The target is ribosomal protein S18 acetylase RimI from Paenibacillus.

Target sequence: MLRLRKPKRDDPLIYKLIVKELIPQSHLQWDQQQILDDLPDRLGEGVTYVETTRGRFMGFIHVFKHQENLVIDMLAVDSRYQGTGIGSKLLEKAEHYGLLKKCRQSVLLSDYGNEQAKRFYLRHGYHIARFLPSVICYEMTKKL

Starting minibinder sequence: RIFFFSAKHYDPFMDFERKLDNLYEKFIEKGKDKLSPKEFEEKKKEIIRMMQKMIQKFIKAQRY

The two are predicted to dock like this:
């Protein structure tokens, strides 16, 4: 079931996915305790959708509007459920939110070397706009 | 699999990152004809390392 985040219920599970699925792909050093402490405030701006089924927390996406851009902050799917269309459902829901907010473009940073994520966004109509050497990421964009 | 920043820190981060990239681009433009090929390559690597170090400090300084 695709739904809005419920902070008290979902945030501990979101944190676990960040640590398990996102941090290992990053070229940056992250303070995990700082991520945990900041998470409610971070997710309080914009919107977070979660995918759950029969008590299983499968994935989440967090996005926010910045000027005319929908910024995709985080998208993570539990490795047990990857390749089952959950990432696509989350992305498409967030892009619809962007359309409702009159965003003209969707923007994200994808870690260099994460070929799975790059192929995923390319498949959904994103293209590489530039490489950011300071954070070792591609900036990827899509017109909405 | 996305870069981890909130709306609060997005503008300061992207502004700082663009300033670093602009300085790098100016170095490339100015330094290409003034340094030997070997010196130019070593200077590029040094500048990129400095940029990465600065952005890491910027990220660690962000608080909520």
């Amino acid at each position: 079931m695709l739904r809005l985040r419920k902070p008290k219920r979902d945030d501990p599970l979101i944190y676990k996915l960040i640590v398990k699925e996102l941090i290992p792909q990053s070229h940056l050093q992250w303070d995990q305790q700082q991520i945990l402490d900041d998470l409610p405030d971070r997710l309080g701006e914009g919107v977070t959708y979660v995918e759950t089924t029969r008590g299983r927390f499968m994935g989440f996406i967090h996005v926010f509007k910045h000027q005319e851009n929908l910024v995709i902050d985080m998208l993570a799917v539990d490795s047990r459920y990857q390749g089952t269309g959950i990432g696509s459902k989350l992305l498409e829901k967030a892009e619809h939110y962007g359309l409702l907010k009159k965003c003209r473009q969707s923007v994200l940073l994808s870690d260099y070397g994460n070929e799975q994520a790059k192929r995923f966004y390319l498949r959904h109509g994103y293209h590489i706009a530039r490489f950011l050497p300071s954070v070792i990421c591609y900036e990827m964009t899509k017109k909405l | 699999r996305i870069f981890f920043f909130s709306a609060k820190h997005y503008d300061p981060f992207m502004d700082f990152e663009r300033k670093l990239d602009n300085l790098y681009e100016k170095f490339i433009e100015k330094g290409k004809d003034k340094l030997s090929p070997k010196e130019f390559e070593e200077k590029k690597k040094e500048i990129i390392r400095m940029m990465q170090k600065m952005i890491q400090k910027f990220i660690k300084a962000q608080r909520y």

All structures and binding effects here are computed predictions, not measurements.

## Design 1: N-terminal loop and helix 1

In what direction, if any, would the binder replacements F4S, S6Y, K8H and Y10L move binding?

Prediction: Downward. The starting binder remains the reference, the best design so far.

In the reference, binder F4 and S6 rest on target W30 and R42, K8's backbone hydrogen-bonds to target E45, and Y10 lies against target F64, H66 and V71. The variant cannot be placed reliably, so its contacts offer no explanation.

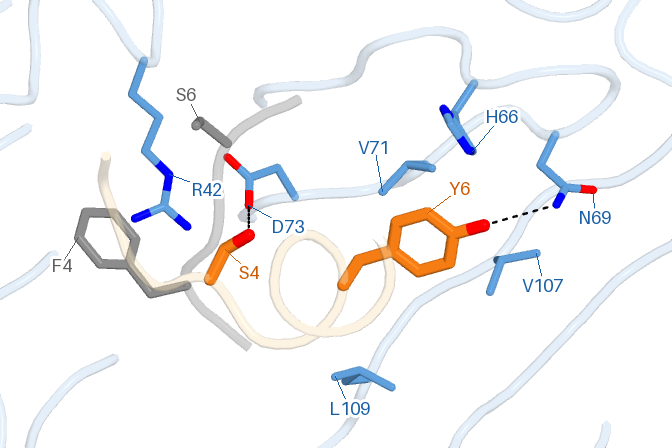
F4S and S6Y near target R42, V71 and D73, with old side chains gray, new ones orange and target residues blue. Throughout, dashed lines are the polar contacts of just the one model drawn; some don't hold up in repeat predictions, and the text doesn't count them.

## Design 2: The N-terminus

Is R1S an upgrade or a downgrade for binding?

Prediction: An upgrade, and the new reference.

Binder R1 makes a backbone hydrogen bond with target L75. Serine instead bonds to the backbone of target L109, while its own backbone bonds to target D111. A small hydroxyl side chain may fit among these polar groups more easily than a long, charged one.

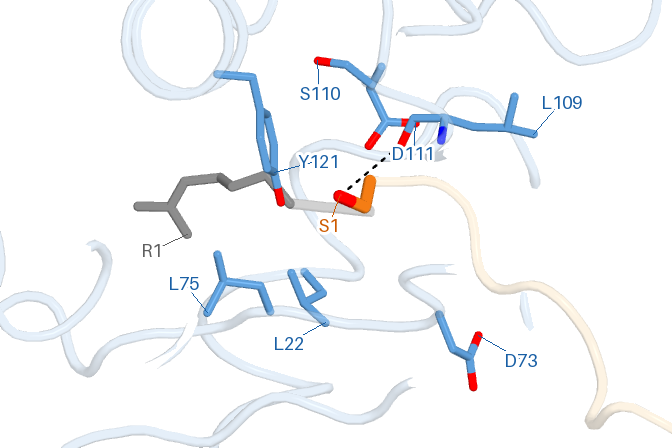
R1S near target L75, L109 and D111.

## Design 3: A shorter amide

Gain, loss or no change from Q56N?

Prediction: Essentially no change, so the reference keeps Q56.

On binder helix 2, either amide touches target Q29 and hydrogen-bonds to its backbone. Asparagine no longer reaches target L28, but the preserved bond may explain the similar result.

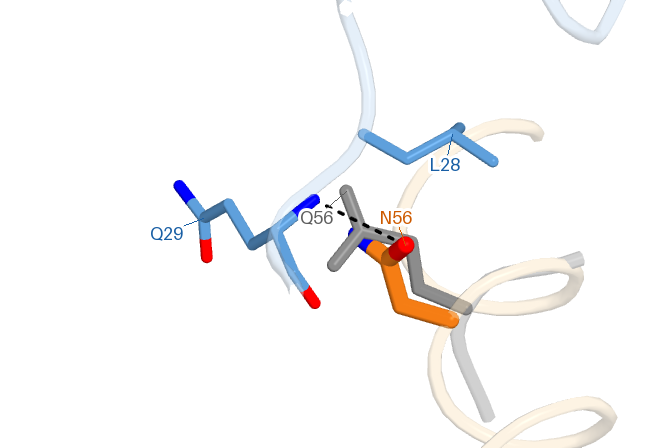
Q56N beside target L28 and Q29.

## Design 4: Hydrophobic side chains

If you tried F4L, M14R and M51I, what would you anticipate for binding?

Prediction: A steep decline. The reference stands.

Binder F4 bonds through its backbone to target R42, M14 on helix 1 grazes target R130 and E139, and M51 on helix 2 meets target S134. With no dependable model of the new complex, the cause stays open.

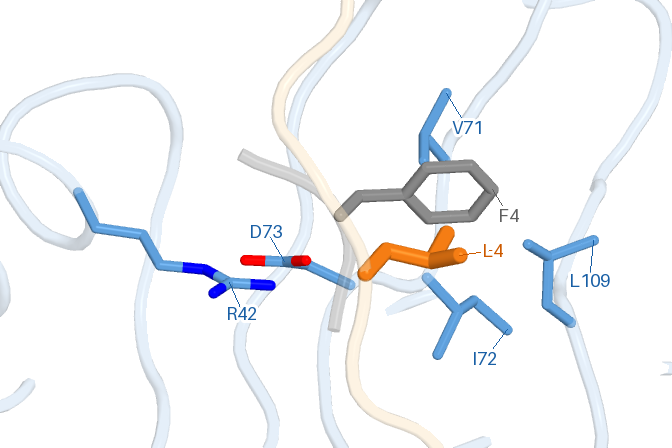
F4L near target R42, V71 and D73.

## Design 5: Charges on the helices

Which way, if any, would A7E, D11E and R49K move binding?

Prediction: Downward, so none is kept.

Binder A7 sits against target E45 and F64, D11 hydrogen-bonds to target H66, and binder R49 has no lasting contact. Glutamate at position 7 might repel target E45, but the variant's placement is too uncertain to confirm this.

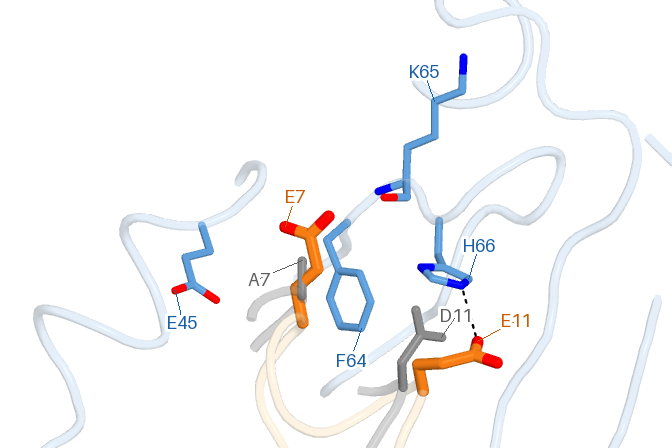
A7E and D11E near target E45, F64 and H66.

## Design 6: Resizing nonpolar residues

Is the variant with I2A, F3L and I55M an upgrade or a downgrade?

Prediction: An upgrade. All three enter the reference.

In the binder's loop, I2 contacts target L28, L109 and V135, and F3 covers a hydrophobic patch including target L22, W30 and M74. Their smaller successors only brush the surface around target D73. On helix 2, flexible M55 retains the contact with target V135 and adds S134. Lighter loop contacts do not obviously explain a gain, and no replacement can be credited alone.

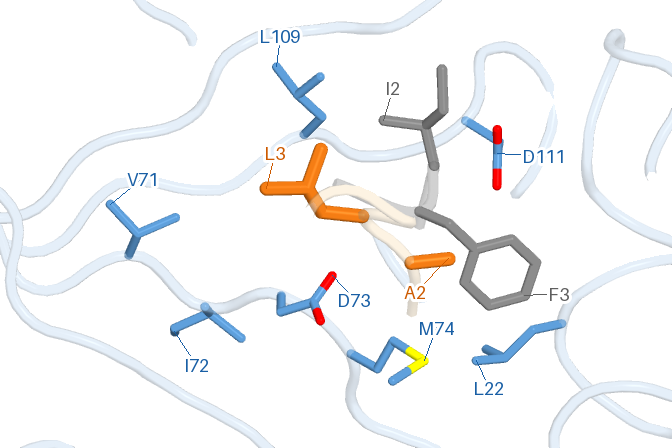
F3L and I2A near target L22, D73, M74 and L109.

## Design 7: Along the binder

Gain, loss or no change from K8I, M55I and R63K?

Prediction: A large loss, leaving the reference unchanged.

Binder K8 skims target E45, M55 rests on target S134 and V135, and R63 in the tail meets target Q34. M55I undoes part of design 6, but without a trustworthy pose or a separate test, its share of the loss is unknown.

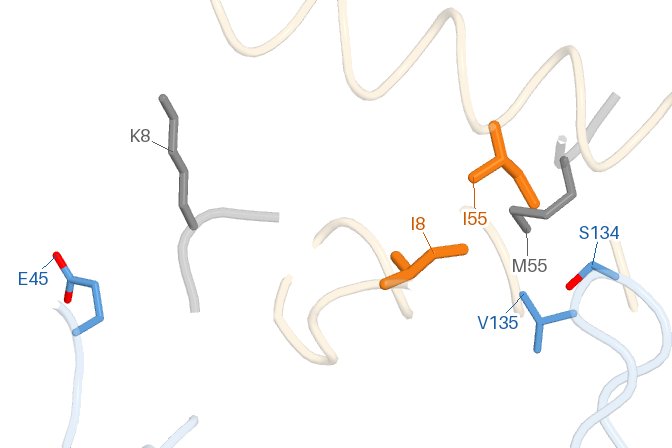
M55I and K8I near target S134, V135 and E45.

## Design 8: Loop and both helices

What would you expect from F4P, E17L, G31Y and Q56N together?

Prediction: A sharp decline. The set is dropped.

Proline at binder position 4 touches target L28, giving up W30 and the backbone bond to R42. On helix 1, L17 trades a salt bridge with target R130 for contact with V135, while position 31 stays off the interface. Binder N56 still touches target Q29, without the hydrogen bond. Proline's restricted backbone may distort the loop, though its effect is not isolated.

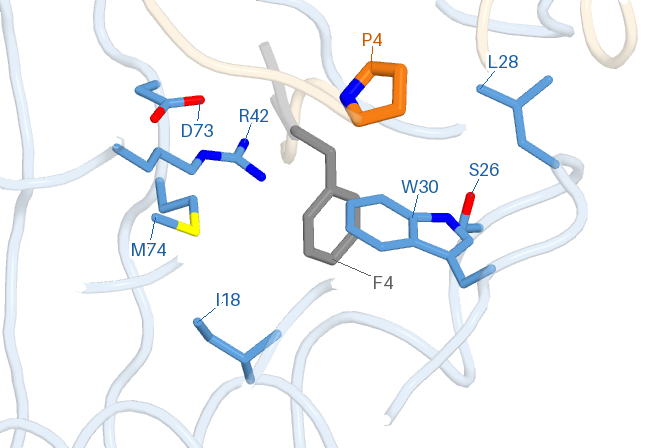
F4P near target L28, W30 and R42.

## Design 9: A ring at position 20

In what direction, if any, would L20F move binding?

Prediction: Downward, so L20 stays.

On binder helix 1, leucine only grazes target S134, whereas phenylalanine presses against it. The added contact does not explain the decline, though a bulky ring may be a poor partner for this small polar residue.

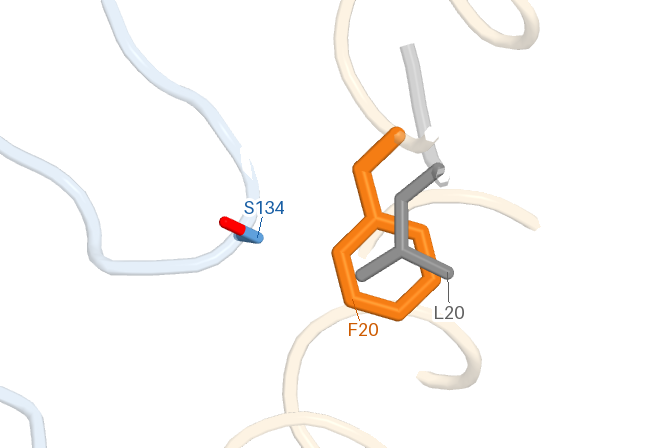
L20F beside target S134.

## Design 10: Glycine in the tail

Is R63G an upgrade or a downgrade?

Prediction: Neither; a sideways move. The reference retains R63.

Glycine gives up most of the contact with target Q34. Neighboring binder Y64 leaves target R42 for W30 and hydrogen-bonds with target D31 and D38. The more flexible tail seems to exchange one arrangement for a comparable one.

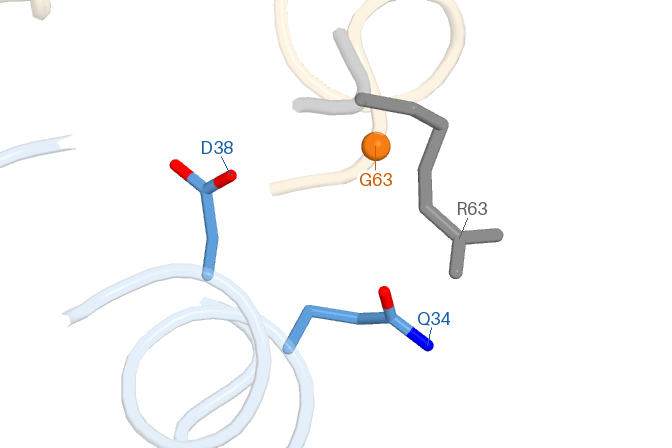
R63G near target Q34 and D38.

## Design 11: An acid at position 6

Gain, loss or no change from S6E?

Prediction: Loss. Serine stays.

Both residues lie against target R42, but glutamate forms no salt bridge despite the opposite charge. Meanwhile, binder Y64 loses target D38 and R42, and binder Q62 loses its backbone bond to target Q34. The longer side chain may disturb the tail.

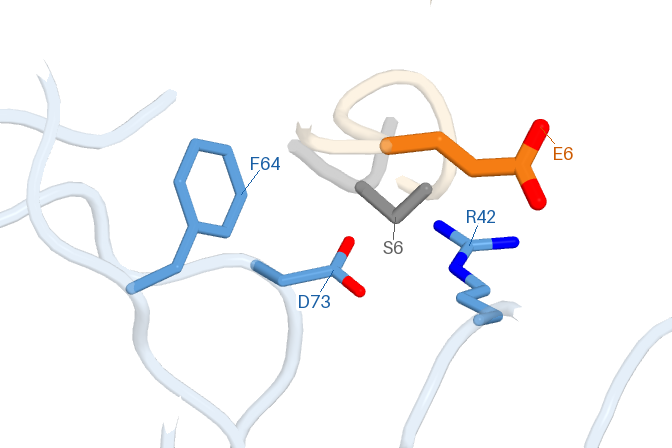
S6E near target R42, F64 and D73.

## Design 12: Arginine at position 10

If you tried Y10R, what outcome would you anticipate?

Prediction: A large decline, so the reference keeps Y10.

The binder's tyrosine lies across target F64, H66 and V71. Arginine retains only F64 of these and adds a salt bridge with target E45, while binder A7 loses target E45 and F64. The charge pair apparently cannot replace a ring's fit on this largely aromatic and nonpolar surface.

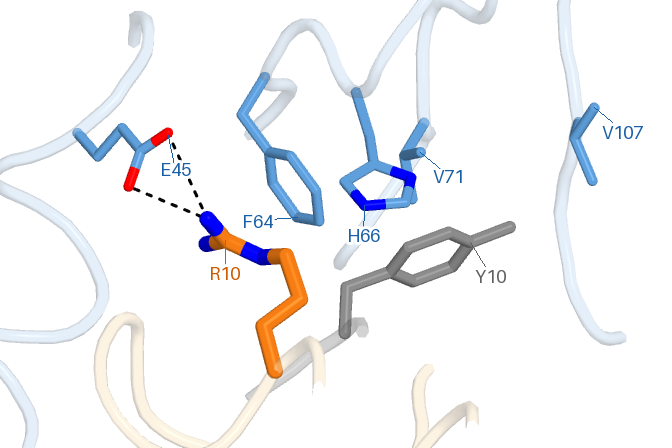
Y10R near target E45, F64, H66 and V71.

## Design 13: Valine on helix 2

Which way, if any, would Q52V move binding?

Prediction: Upward. V52 joins the reference.

Valine gives up glutamine's hydrogen bond to the backbone of target P133, keeps S134 and I136, and adds L28. Binder I48 also meets target I136. A compact nonpolar side chain plausibly suits the target's leucine and isoleucine better than an amide does.

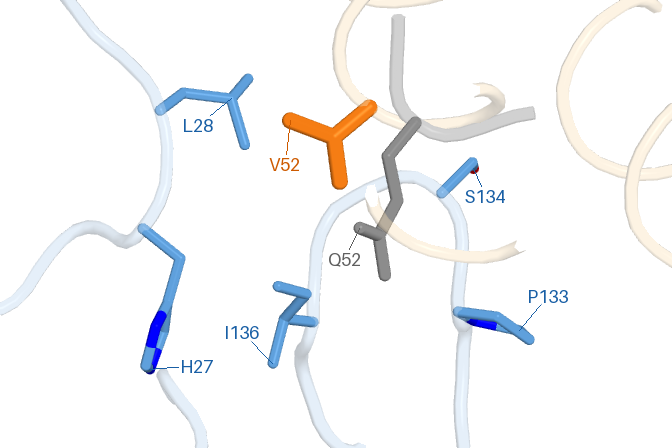
Q52V near target L28, P133, S134 and I136.

## Design 14: Both helices

Is the variant with E17V, L20V, Y24E and Q56M an upgrade or a downgrade?

Prediction: A severe downgrade. Nothing carries forward.

Binder E17, L20 and Y24 line the target stretch from R130 to S134, and binder Q56 bonds to the backbone of target Q29. Methionine cannot reproduce that amide bond, but no convincing pose emerges to show which changes matter.

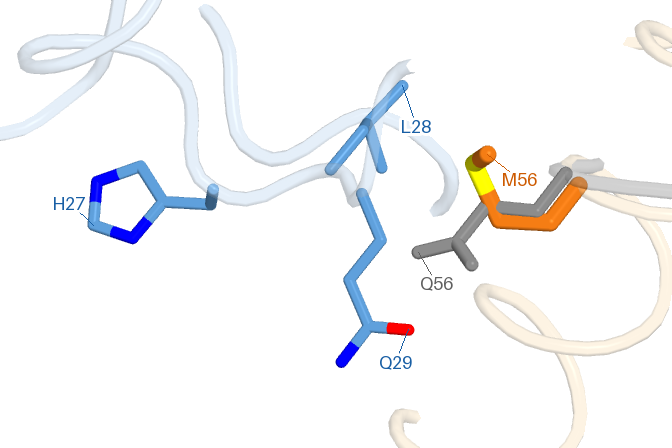
Q56M near target H27, L28 and Q29.

## Design 15: Shifting charge and polarity

Gain, loss or no change from A7K, F13Y, E17L and Q56N?

Prediction: Gain. This becomes the reference.

Binder K7 keeps contact with target E45 and F64, placing a positive charge near the acid. Y13 loses phenylalanine's contacts with target L109 and V135. L17 gives up the salt bridge to target R130 and lies on nonpolar L132 and V135, while N56 preserves the bond to target Q29. E17L and Q56N also appear in the much poorer design 8, so the accompanying replacements evidently matter.

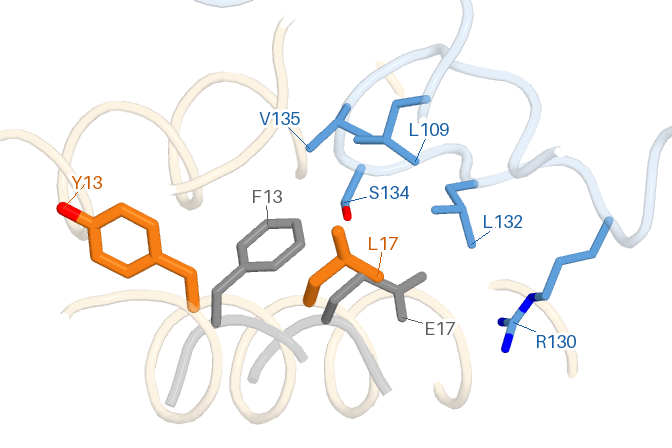
E17L and F13Y near target L109, R130, L132 and V135.

## Design 16: Branching at position 3

What would you expect for binding from L3V?

Prediction: A decline, so L3 remains.

Both side chains touch target L22, W30 and M74, but the binder's N-terminus rearranges. S1 loses hydrogen bonds to target N114 and Y121 and takes over binder A2's backbone bond with target L75. Valine branches closer to the backbone, which may shift the loop unfavorably.

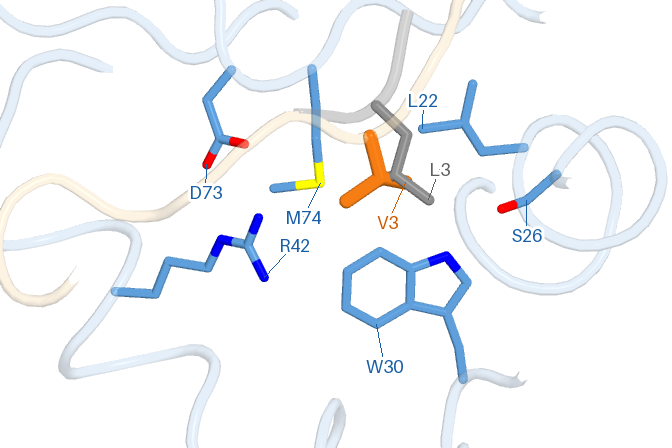
L3V near target L22, W30 and M74.

## Design 17: Loop rings and position 51

In what direction, if any, would F4S, F5V and M51L move binding?

Prediction: Upward, giving a new reference.

Binder S4 keeps the backbone bond to target R42 but sheds phenylalanine's packing around target V71, D73 and L109. V5 stays on target W30, and both positions lose bonds to target D73. L51 retains target S134 but not P133.

Binder S1 now bonds to the backbones of target D73 and L75, and binder A2 to that of target L109. Less bulk may let the loop settle better. F4S also appears in the poorer design 1, so credit belongs to the combination.

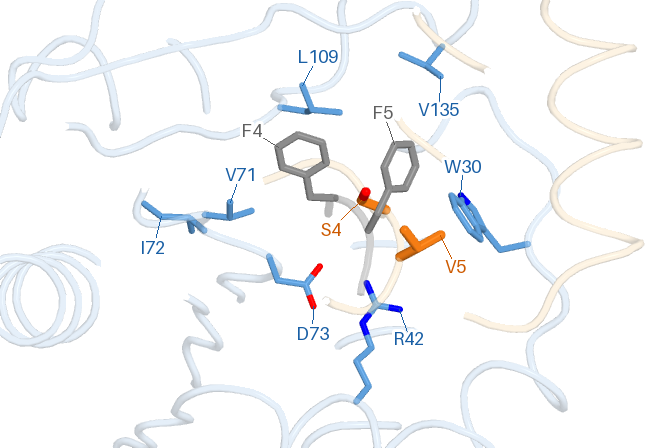
F4S and F5V near target W30, R42, D73 and L109.

## What the predictions favor

Design 17 is the best overall, predicted to bind far better than the start. It carries R1S, I2A, F3L, F4S, F5V, A7K, F13Y, E17L, M51L, Q52V, I55M and Q56N.

Final sequence: SALSVSKKHYDPYMDFLRKLDNLYEKFIEKGKDKLSPKEFEEKKKEIIRMLVKMMNKFIKAQRY

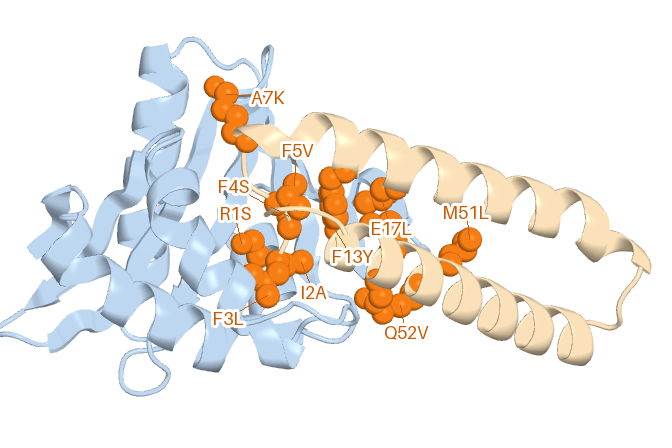
The final complex, with the target pale blue, the binder pale orange and side chains that differ from the start as orange spheres.

The predictions favor a slim N-terminal loop on the binder. Small residues at positions 1, 2 and 4 make hydrogen bonds, largely involving backbone groups, while nonpolar L3 and V5 meet target W30.

On helix 1, they favor aromatic Y10 against target F64, H66 and V71, flanked in the final model by binder K7 near target E45 and binder D11 bonded to target H66. Nonpolar side chains at binder positions 17, 20, 48, 51, 52 and 55 cover target L132 through I136, and an amide at 56 bonds to the backbone of target Q29. Among the retained replacements, only R1S and Q52V show a predicted gain on their own.

The predictions argue against valine at binder position 3, glutamate at 6, phenylalanine at 20 and especially arginine at 10. A new salt bridge or closer contact is best judged alongside what the rest of the interface gives up.